The target was the mitochondrial palmitoyl-protein thioesterase ABHD10.

Target sequence: MNTLFIKNRKGQKVSVLVEGEDNTAGLAFVMHGLGGWKEQPHIQTFSNTFLENGFTSVRFDTTNTYGESEGNYEEATTTNYYEDLEDVILWTKGQSWYKEPFWLAGHSLGGICTALYAEKHLERIVGLAPISAVVSGNLSATTPKYAVAMNTWEKTGWFEYRSSSDSGRMKRLPWSHMVDRLTYDLLPEAHKLTMPVLLIVGDQDDSTPSEHQKMLFDAIVGPKEMHIIKGAPHTFVDPKHLEEIKTLFDRWIKKYA

Starting nanobody (VHH), numbered sequentially along the chain: QVQLVESGGGLVQAGGSLRLSCAASGFTFSIFSIAWYRQAPGKEREWVAAIAGSSSYTKYADSVKGRFTISRDNAKNTVYLQMNSLKPEDTAVYYCYVSTEGPYWGQGTQVTVSA

The predicted pose of the binder on its target:
């Protein structure tokens, strides 16, 4: 377990965890979603499945989250999460264990970030797993989580809510978070996802529902599979759901590694 | 039905200006981000600019920053792209785009910038 700090393009500390540096099967990056951190159960499940398949695994806390990186949650945007992903990948290019092409897995906001990276750098990516991914900022605005809040959020400048990932912590996000998110969309360039893609979503997901994943699935032209986890919410914490996800990841990795 | 209809394209000399319009219908215009994309002959479609719902928040591709301005009129359900200081490399078909319950594109409007 090698946790270390790097600096992003803004000079902020980013906490990075590298595991399996001596492993030779490949390199994988695993990215958390909004307000997440690199030790969440589902993030560890993705990373451990790569490690068990002989990969080097890289996880990190974005800035502006509740992990060990700098920043404030109220400054979180899709843009800052994406830029932290780029900066972590750039840093890894100087490491002895760096390999191209590599694998990406991301949950929620990390799902759209890893998929956007793959759309831009498709030659670098062996496999992509956007899990319960944000597909489009516009689609986010239509969901049960956000739709009823949109007018109040804009007028007051703030969206206040109770955390789904941190047991009842009250959080708030400025309207600028949603405005930034509204500018991102995977669908126009999803045809660039020519690498194998694994989509997983819970059927109880009110933030990034299966209908959104189906739109992304249909727009992908390369090898693809989509799985719906019955009874699962947006953030996977139930051991039953995590075991099902691990099985799906393991099969997918073995198929395309 | 979601419809997007672009207009305002044409032929212009380098250094000139054009204003594109995208008339939208069939969805709640004021809450959705609208984007402009363009596709030059023999090239892939590329993102140009986006504007959030009832906000003045905008984003631009690096290649057009400072020259292009995206705006919207929610009363008219219309998005505009003001293109100034046009260059030959801006020659493309320009598309308006929105995702609502699915992805929707306009038919496109041709912009041709002569040397």
């Amino acid at each position: 377990m090698n946790t270390l700090f790097i600096k992003n393009r803004k000079g902020q500390k980013v906490s990075v965890l590298v595991e399996g540096e001596d492993n030779t099967a490949g390199l994988a990056f695993v990215m958390h979603g909004l307000g997440g951190w690199k030790e969440q159960p589902h993030i560890q499940t993705f990373s451990n499945t790569f490690l068990e398949n002989g990969f080097t695994s890289v996880r990190f806390d974005t800035t502006n989250t509740y992990g060990e990186s700098e920043g404030n949650y109220e400054e979180a945007t899709t843009t800052n999460y994406y830029e932290d992903l780029e900066d972590v990948i750039l840093w890894t290019k100087g490491q002895s264990w760096y390999k191209e092409p590599f694998w990406l897995a991301g949950h929620s906001l990390g799902g759209i970030c890893t998929a956007l990276y793959a759309e831009k750098h498709l030659e670098r990516i062996v496999g992509l797993a956007p899990i319960s991914a944000v597909v489009s900022g516009n689609l986010s605005a239509t969901t049960p989580k956000y739709a009823v809040a949109m007018n109040t959020w804009e007028k007051t400048g703030w969206f206040e809510y109770r955390s789904s990932s941190d047991s009842g912590r009250m959080k708030r996000l400025p309207w600028s978070h949603m405005v930034d998110r509204l500018t991102y969309d995977l669908l126009p360039e999803a045809h660039k996802l020519t690498m194998p893609v694994l989509l997983i979503v819970g059927d109880q997901d009110d933030s990034t529902p299966s209908e959104h994943q189906k739109m992304l699935f249909d727009a992908i032209v390369g090898p693809k599979e989509m799985h719906i986890i019955k009874g699962a919410p947006h953030t996977f914490v139930d051991p039953k759901h995590l075991e099902e996800i691990k099985t799906l990841f393991d099969r997918w990795i073995k198929k395309y590694a | 039905q979601v419809q997007l209809v672009e207009s305002g394209g044409g032929l212009v000399q380098a250094g000139g200006s054009l204003r594109l319009s995208c008339a939208a219908s069939g969805f709640t215009f004021s809450i959705f981000s609208i984007a402009w994309y363009r596709q030059a002959p023999g090239k892939e479609r590329e993102w140009v600019a986006a504007i959030a719902g009832s906000s003045s928040y905008t984003k631009y591709a690096d290649s057009v920053k400072g020259r292009f301005t995206i705006s919207r009129d929610n009363a008219k359900n219309t998005v505009y792209l003001q293109m100034n200081s046009l260059k030959p490399e801006d020659t493309a078909v320009y598309y308006c785009y929105v995702s609502t319950e699915g992805p929707y594109w306009g038919q496109g409007t041709q912009v041709t910038v002569s040397a």

Binding was never measured; every structure and outcome described here is a computed prediction.

The first variant combined F32→V in the binder's CDR1 with S55→I in CDR2, and was predicted to destabilize the complex. In the starting design, the F32 ring lay against target N138 and T142, while S55 had no consistent partner. The variant could not be placed reliably on the target. Valine may have been too short to replace the ring, but the effects of the two edits could not be separated. The starting sequence remained the working design.

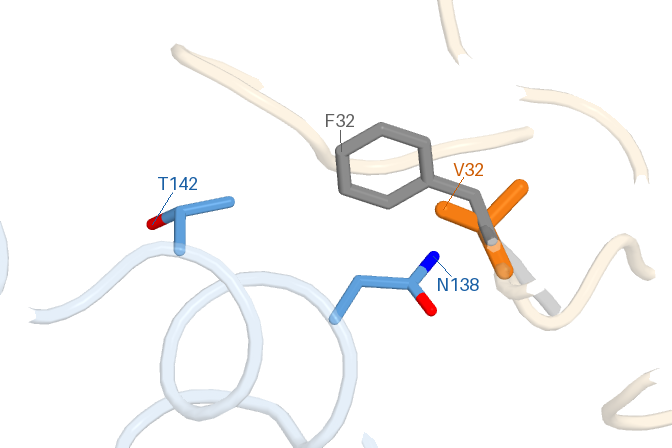
F32→V beside target N138 and T142, with the old side chain in gray, the new one in orange and target residues in blue. In every panel, a dashed line is a polar contact in that particular model; the text counts only contacts that most of the models share.

The CDR2 edit A52→L was predicted to be deleterious. Alanine had only grazed V179 and L182 on a target helix, and with leucine no dependable binding arrangement emerged. A light contact does not always mean spare room, and the larger side chain probably did not fit.

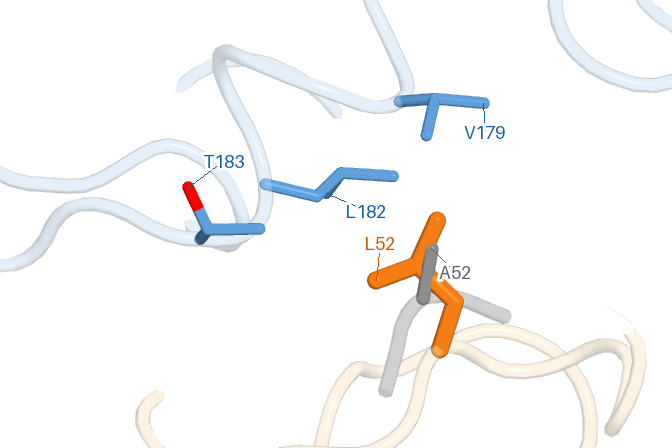
A52→L with target V179, L182 and T183.

At the neighboring position, G53→K was expected to give a weaker binder. Glycine had made marginal contact with target L182, and the lysine variant's position on the target was uncertain. The long, charged side chain may have been hard to accommodate, or CDR2 may have needed the backbone freedom of glycine.

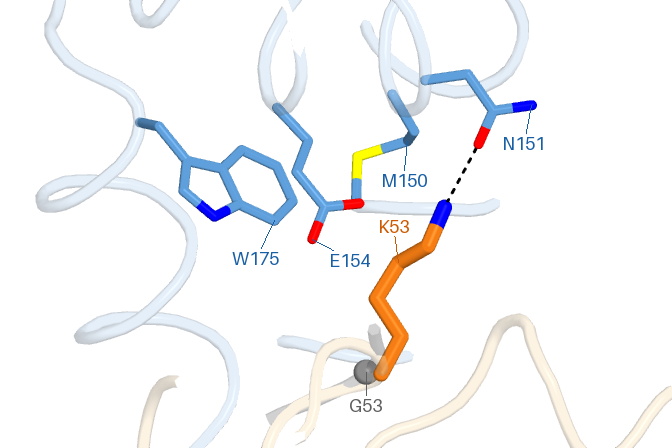
G53→K with target M150, N151, E154 and W175.

Pairing I31→K in CDR1 with S54→W in CDR2 was predicted to stabilize the complex greatly. Position 31 merely exchanged a faint contact with target L182 for one with N138. Position 54 gave up a hydrogen bond to target E154, and its new indole settled against the helical residues M150, N151, W175 and L182. Binder S33 lost its packing against L182 but gained a hydrogen bond to N138, while binder Y37 and S55 came to rest on target E189 and V179, respectively. Covering a largely nonpolar patch with a broad aromatic ring was the likeliest source of the gain, although neither edit was tested alone. Both entered the working design.

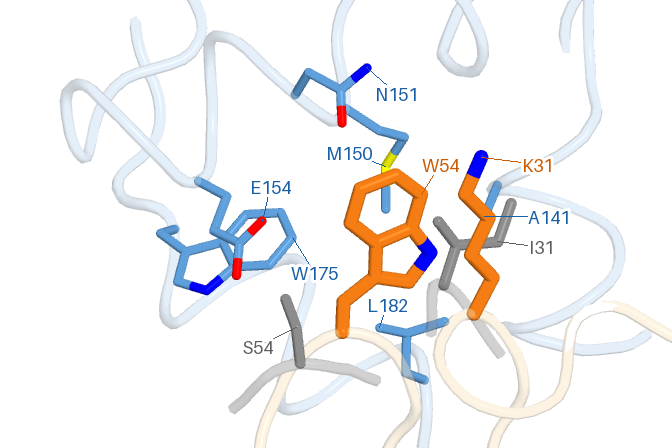
S54→W and I31→K with target A141, M150, N151, E154, W175 and L182.

In CDR3, T100→V and E101→D together were predicted to be beneficial. Both before and after the edits, position 100 only brushed target L139, and position 101 target M215. Valine replaced a hydroxyl with a methyl group, and aspartate held the same negative charge on a shorter side chain, but the contacts did not explain the improvement. Both edits were carried forward.

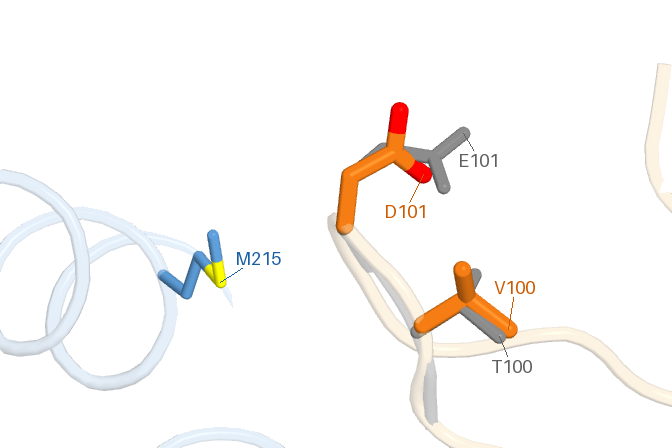
T100→V and E101→D with target M215.

A much weaker binder was expected from Y57→R in CDR2. The tyrosine had lain across target V179 and T183, a helical turn apart. Arginine kept the V179 contact and formed a salt bridge with target D180, but it no longer covered T183, and binder K59 lost its own salt bridge to D180. The new charge thus seemed to take over an existing ion pair while sacrificing the packing of a flat ring. Y57 was retained.

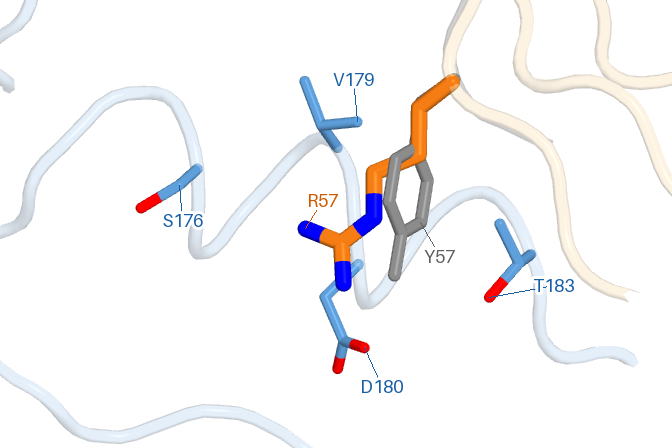
Y57→R with target S176, V179, D180 and T183.

The combination of S55→T in CDR2 and P103→S in CDR3 was predicted to destabilize the complex. S55 had sat snugly against target V179, and P103 against L187; both contacts became slight. Binder Y97 also lost its hydrogen bond to target D185. Proline's nonpolar ring plausibly suited a leucine neighbor better than serine did, though the branching of threonine could also have contributed. Neither edit was kept.

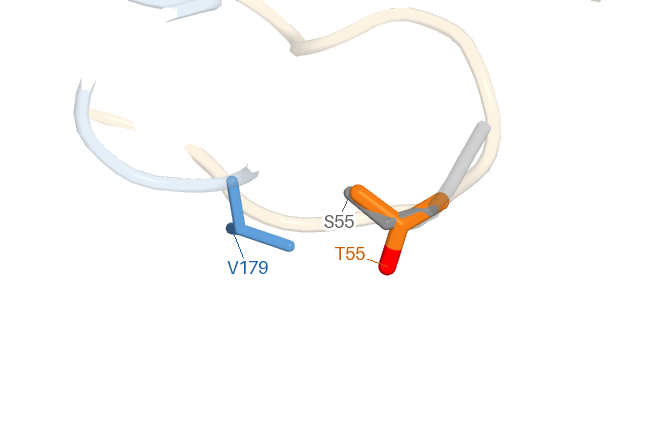
S55→T with target V179.

D101→K and G102→S, adjacent edits in CDR3, were jointly predicted to be deleterious. Both positions stayed at the fringe of target M215, and the lysine also grazed L139. Elsewhere, binder P103 lost its packing against target L187, and binder K59 traded its hydrogen bond to target Y184 for simple packing. Reversing a charge or replacing a flexible glycine may have shifted the loop, with no firm new contact at either position to compensate. The working design was unchanged.

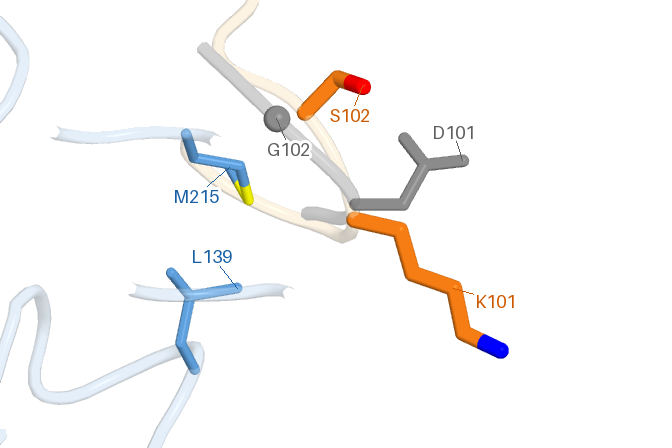
D101→K and G102→S with target L139 and M215.

Within CDR2, G53→L with Y57→I was predicted to destabilize the complex severely. Leucine reached target W175 and L182, but binder W54 lost its packing against N151 and L182 and instead hydrogen-bonded to target E154. Isoleucine, like arginine before it, held target V179 without covering T183. Binder S33 exchanged a hydrogen bond to N138 for packing against L182, and framework W47 gained a backbone hydrogen bond with target E189. The added contacts apparently did not repay the disturbance of W54 and the removal of the tyrosine ring, and both edits were dropped.

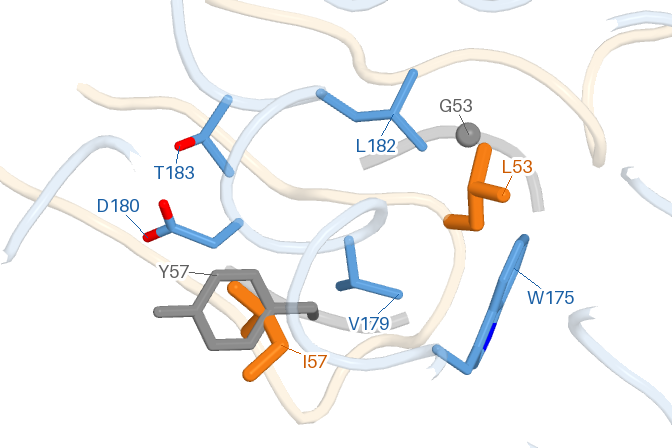
Y57→I and G53→L with target W175, V179, D180, L182 and T183.

On its own, G53→Q was predicted to be strongly deleterious. Where glycine had skimmed target L182, glutamine skimmed both L182 and W175. Binder W54 came away from target M150 and N151, and binder S99 lost a hydrogen bond to N138. The gains seen at binder S33, W47 and W54 in the leucine variant reappeared. Since Y57 was intact this time, a side chain at position 53 seemed sufficient to unseat the neighboring tryptophan. Glycine stayed.

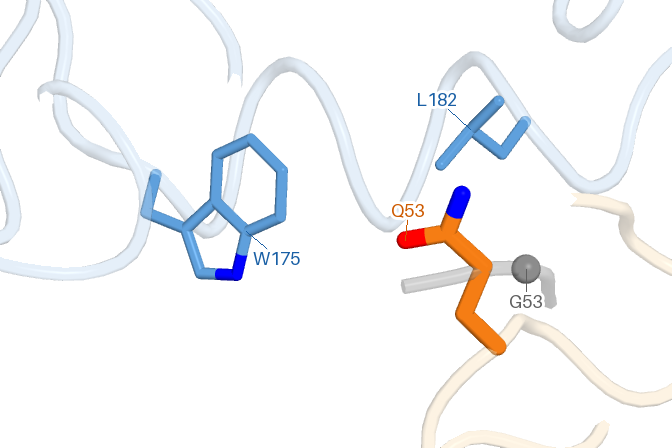
G53→Q with target W175 and L182.

The variant carrying S33→E in CDR1 and D101→E in CDR3 was expected to be a far weaker binder. S33 had made backbone and side-chain hydrogen bonds with target N138 and had also bonded to the backbone of L182. No trustworthy complex was obtained after the edits. Glutamate was probably too long for such a close polar fit, and would have been costly to bury. D101→E restored a residue that earlier designs had tolerated, which made position 33 the likelier cause. The variant was set aside.

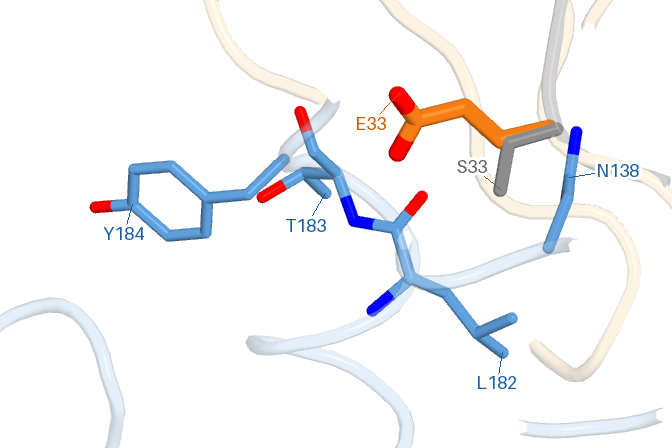
S33→E, with the variant superimposed on the earlier design's pose, beside target N138, L182, T183 and Y184.

F32→V and S33→L, both in CDR1, were predicted to be highly deleterious as a pair. They removed the ring that rested on target N138 and the hydroxyl that bonded to N138 and the L182 backbone. The binding geometry was again unresolved. Leucine carries no charge but cannot make side-chain hydrogen bonds, so a need for a small polar residue at position 33 would fit this result too, although F32→V may have shared the responsibility. Neither edit was adopted.

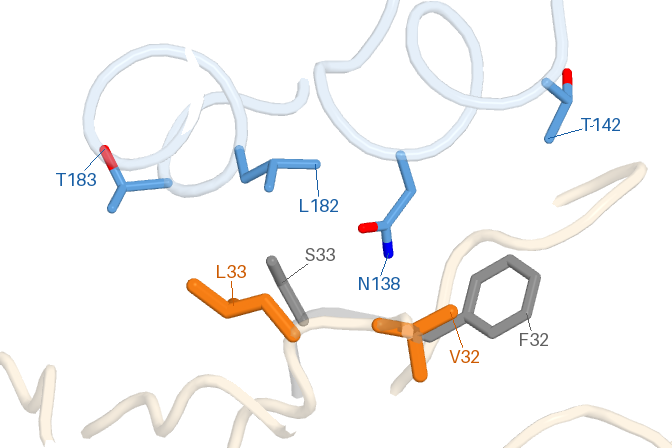
S33→L and F32→V with target N138, T142, L182 and T183.

Combining S55→L in CDR2 with S99→N in CDR3 was predicted to destabilize the complex markedly. Position 55 moved its contact from target V179 to W175. S99 had hydrogen-bonded to target S136, N138 and D185; asparagine preserved these links except for the side-chain bond to N138, and added packing against L139 and D185. Binder Y57 gained contact with target D180, but binder S33 lost a hydrogen bond to N138. One or both larger residues may have strained the polar network around N138. Both serines were retained.

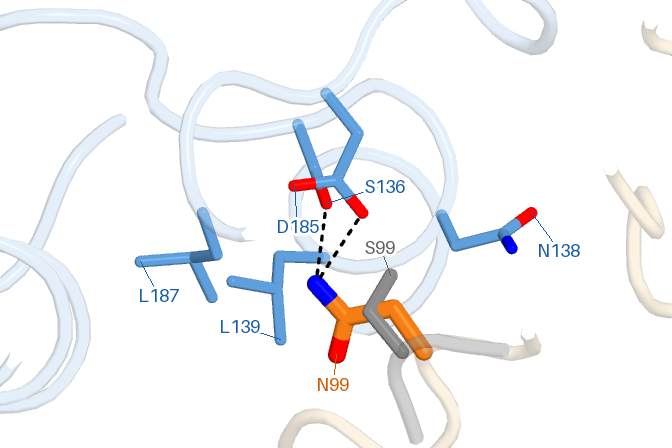
S99→N with target S136, N138, L139, D185 and L187.

The single edit S99→T was expected to yield a stronger binder. Threonine kept the backbone hydrogen bond with target N138 and the hydrogen bond to D185, and it newly nestled against L139 and L187. The side-chain bonds to S136 and N138 disappeared, as did binder Y97's hydrogen bond and packing with D185. Placing a methyl group by two leucines while keeping a hydroxyl apparently outweighed those losses. Asparagine had reached L139 as well, but had not engaged L187. T99 joined the working design.

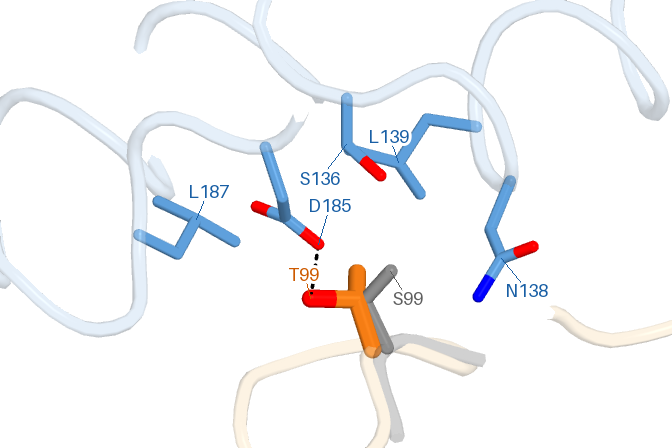
S99→T with target S136, N138, L139, D185 and L187.

G53→Y in CDR2 was predicted to be severely deleterious. Unlike glycine, tyrosine pressed against target M150 and L182, but binder W54 already used that surface and now lost its L182 contact. Binder S55 also lost its packing against V179, and binder S33 a hydrogen bond to N138. As with leucine and glutamine, the new side chain appeared to crowd its neighbors. Lysine had been unfavorable even before W54 was introduced, suggesting a more general need for glycine's size or flexibility. The edit was not kept.

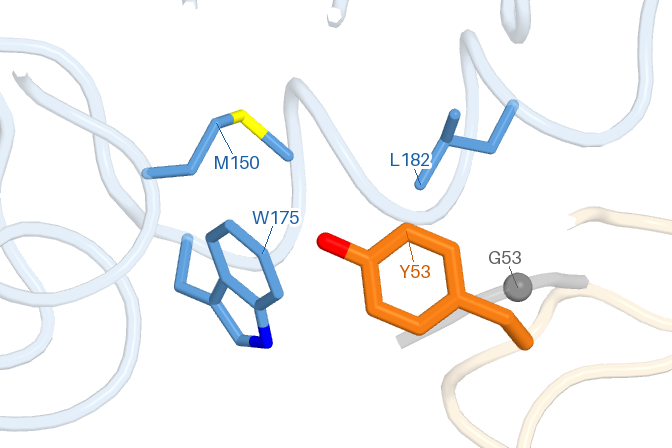
G53→Y with target M150, W175 and L182.

With F32→R in CDR1 and T99→S in CDR3, the nanobody was expected to be a much weaker binder. Arginine lay against target N138 as phenylalanine had. Serine recovered its former hydrogen bonds, and binder Y97 its contacts with D185, at the expense of threonine's packing against L139 and L187. Undoing a beneficial edit presumably explained part of the loss. Its size suggested that arginine was also a poor substitute for the ring, though the contacts did not show why. The working design kept F32 and T99.

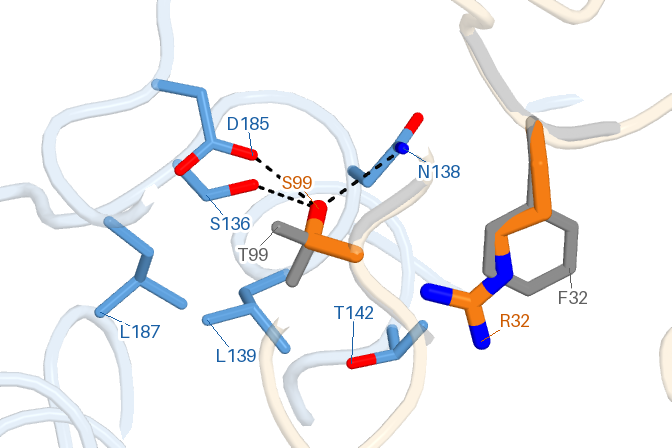
T99→S and F32→R with target S136, N138, L139, T142, D185 and L187.

S33→V in CDR1 together with K59→S in CDR2 was predicted to destabilize the complex greatly. Valine lacked the hydroxyl with which S33 had engaged target N138 and the L182 backbone. K59 had formed a salt bridge with target D180, hydrogen-bonded to T79 and Y184, and lain along T183, a span that serine could hardly cover. The variant had no well-defined placement on the target, and the loss of either polar anchor could have been responsible. Both edits were discarded.

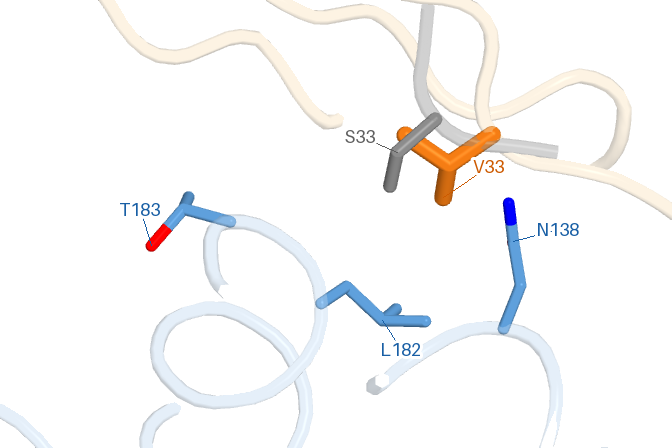
S33→V with target N138, L182 and T183.

The best design overall carried I31→K, S54→W, S99→T, T100→V and E101→D. Its interface was modelled with confidence, and it was expected to be a far stronger binder than the starting nanobody.

Final sequence: QVQLVESGGGLVQAGGSLRLSCAASGFTFSKFSIAWYRQAPGKEREWVAAIAGWSSYTKYADSVKGRFTISRDNAKNTVYLQMNSLKPEDTAVYYCYVTVDGPYWGQGTQVTVSA

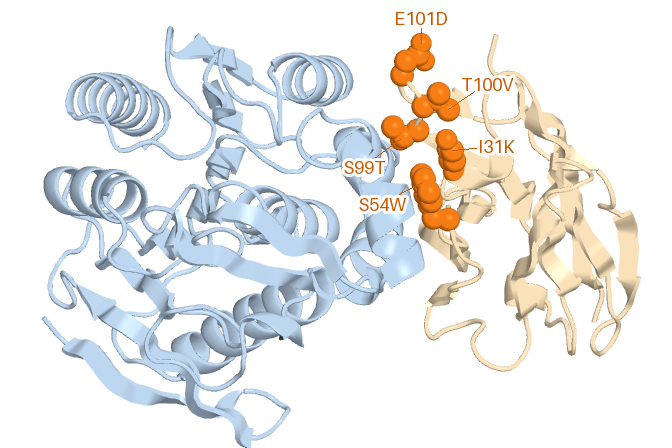
The whole final complex, with the target in pale blue, the binder in pale orange and the side chains that differ from the start as orange spheres.

Against this target, the predictions favored aromatic packing on the helices, flanked by closely fitted polar contacts. In the binder's CDR2, that meant a large aromatic residue at 54 over target M150, N151, W175 and L182, tyrosine at 57 across V179 and T183, and lysine at 59 reaching D180, T79 and Y184. In CDR1, it meant phenylalanine at 32 and a small hydroxyl-bearing residue at 33, both engaging target N138. In CDR3, threonine at 99 served both the polar D185 and the nonpolar L139 and L187. Binder P103, Y37, Y97 and W105 covered the target loop from L187 to E189. K31 was favored only in company with W54, and V100 and D101 only as a pair, all without a clear contact role.

The predictions disfavored enlarging binder A52 or G53, replacing S33 with a charged or nonpolar residue, and removing the ring at 32 or 57. Variants that enlarged S55, shortened K59, replaced P103 or combined K101 with S102 also fared worse, although these, like the changes at 32 and 33, were seen only in paired edits. Above all, the predictions favored adding bulk where it covered free target surface, and disfavored new contacts that competed with a well-placed neighbor such as W54 or K59.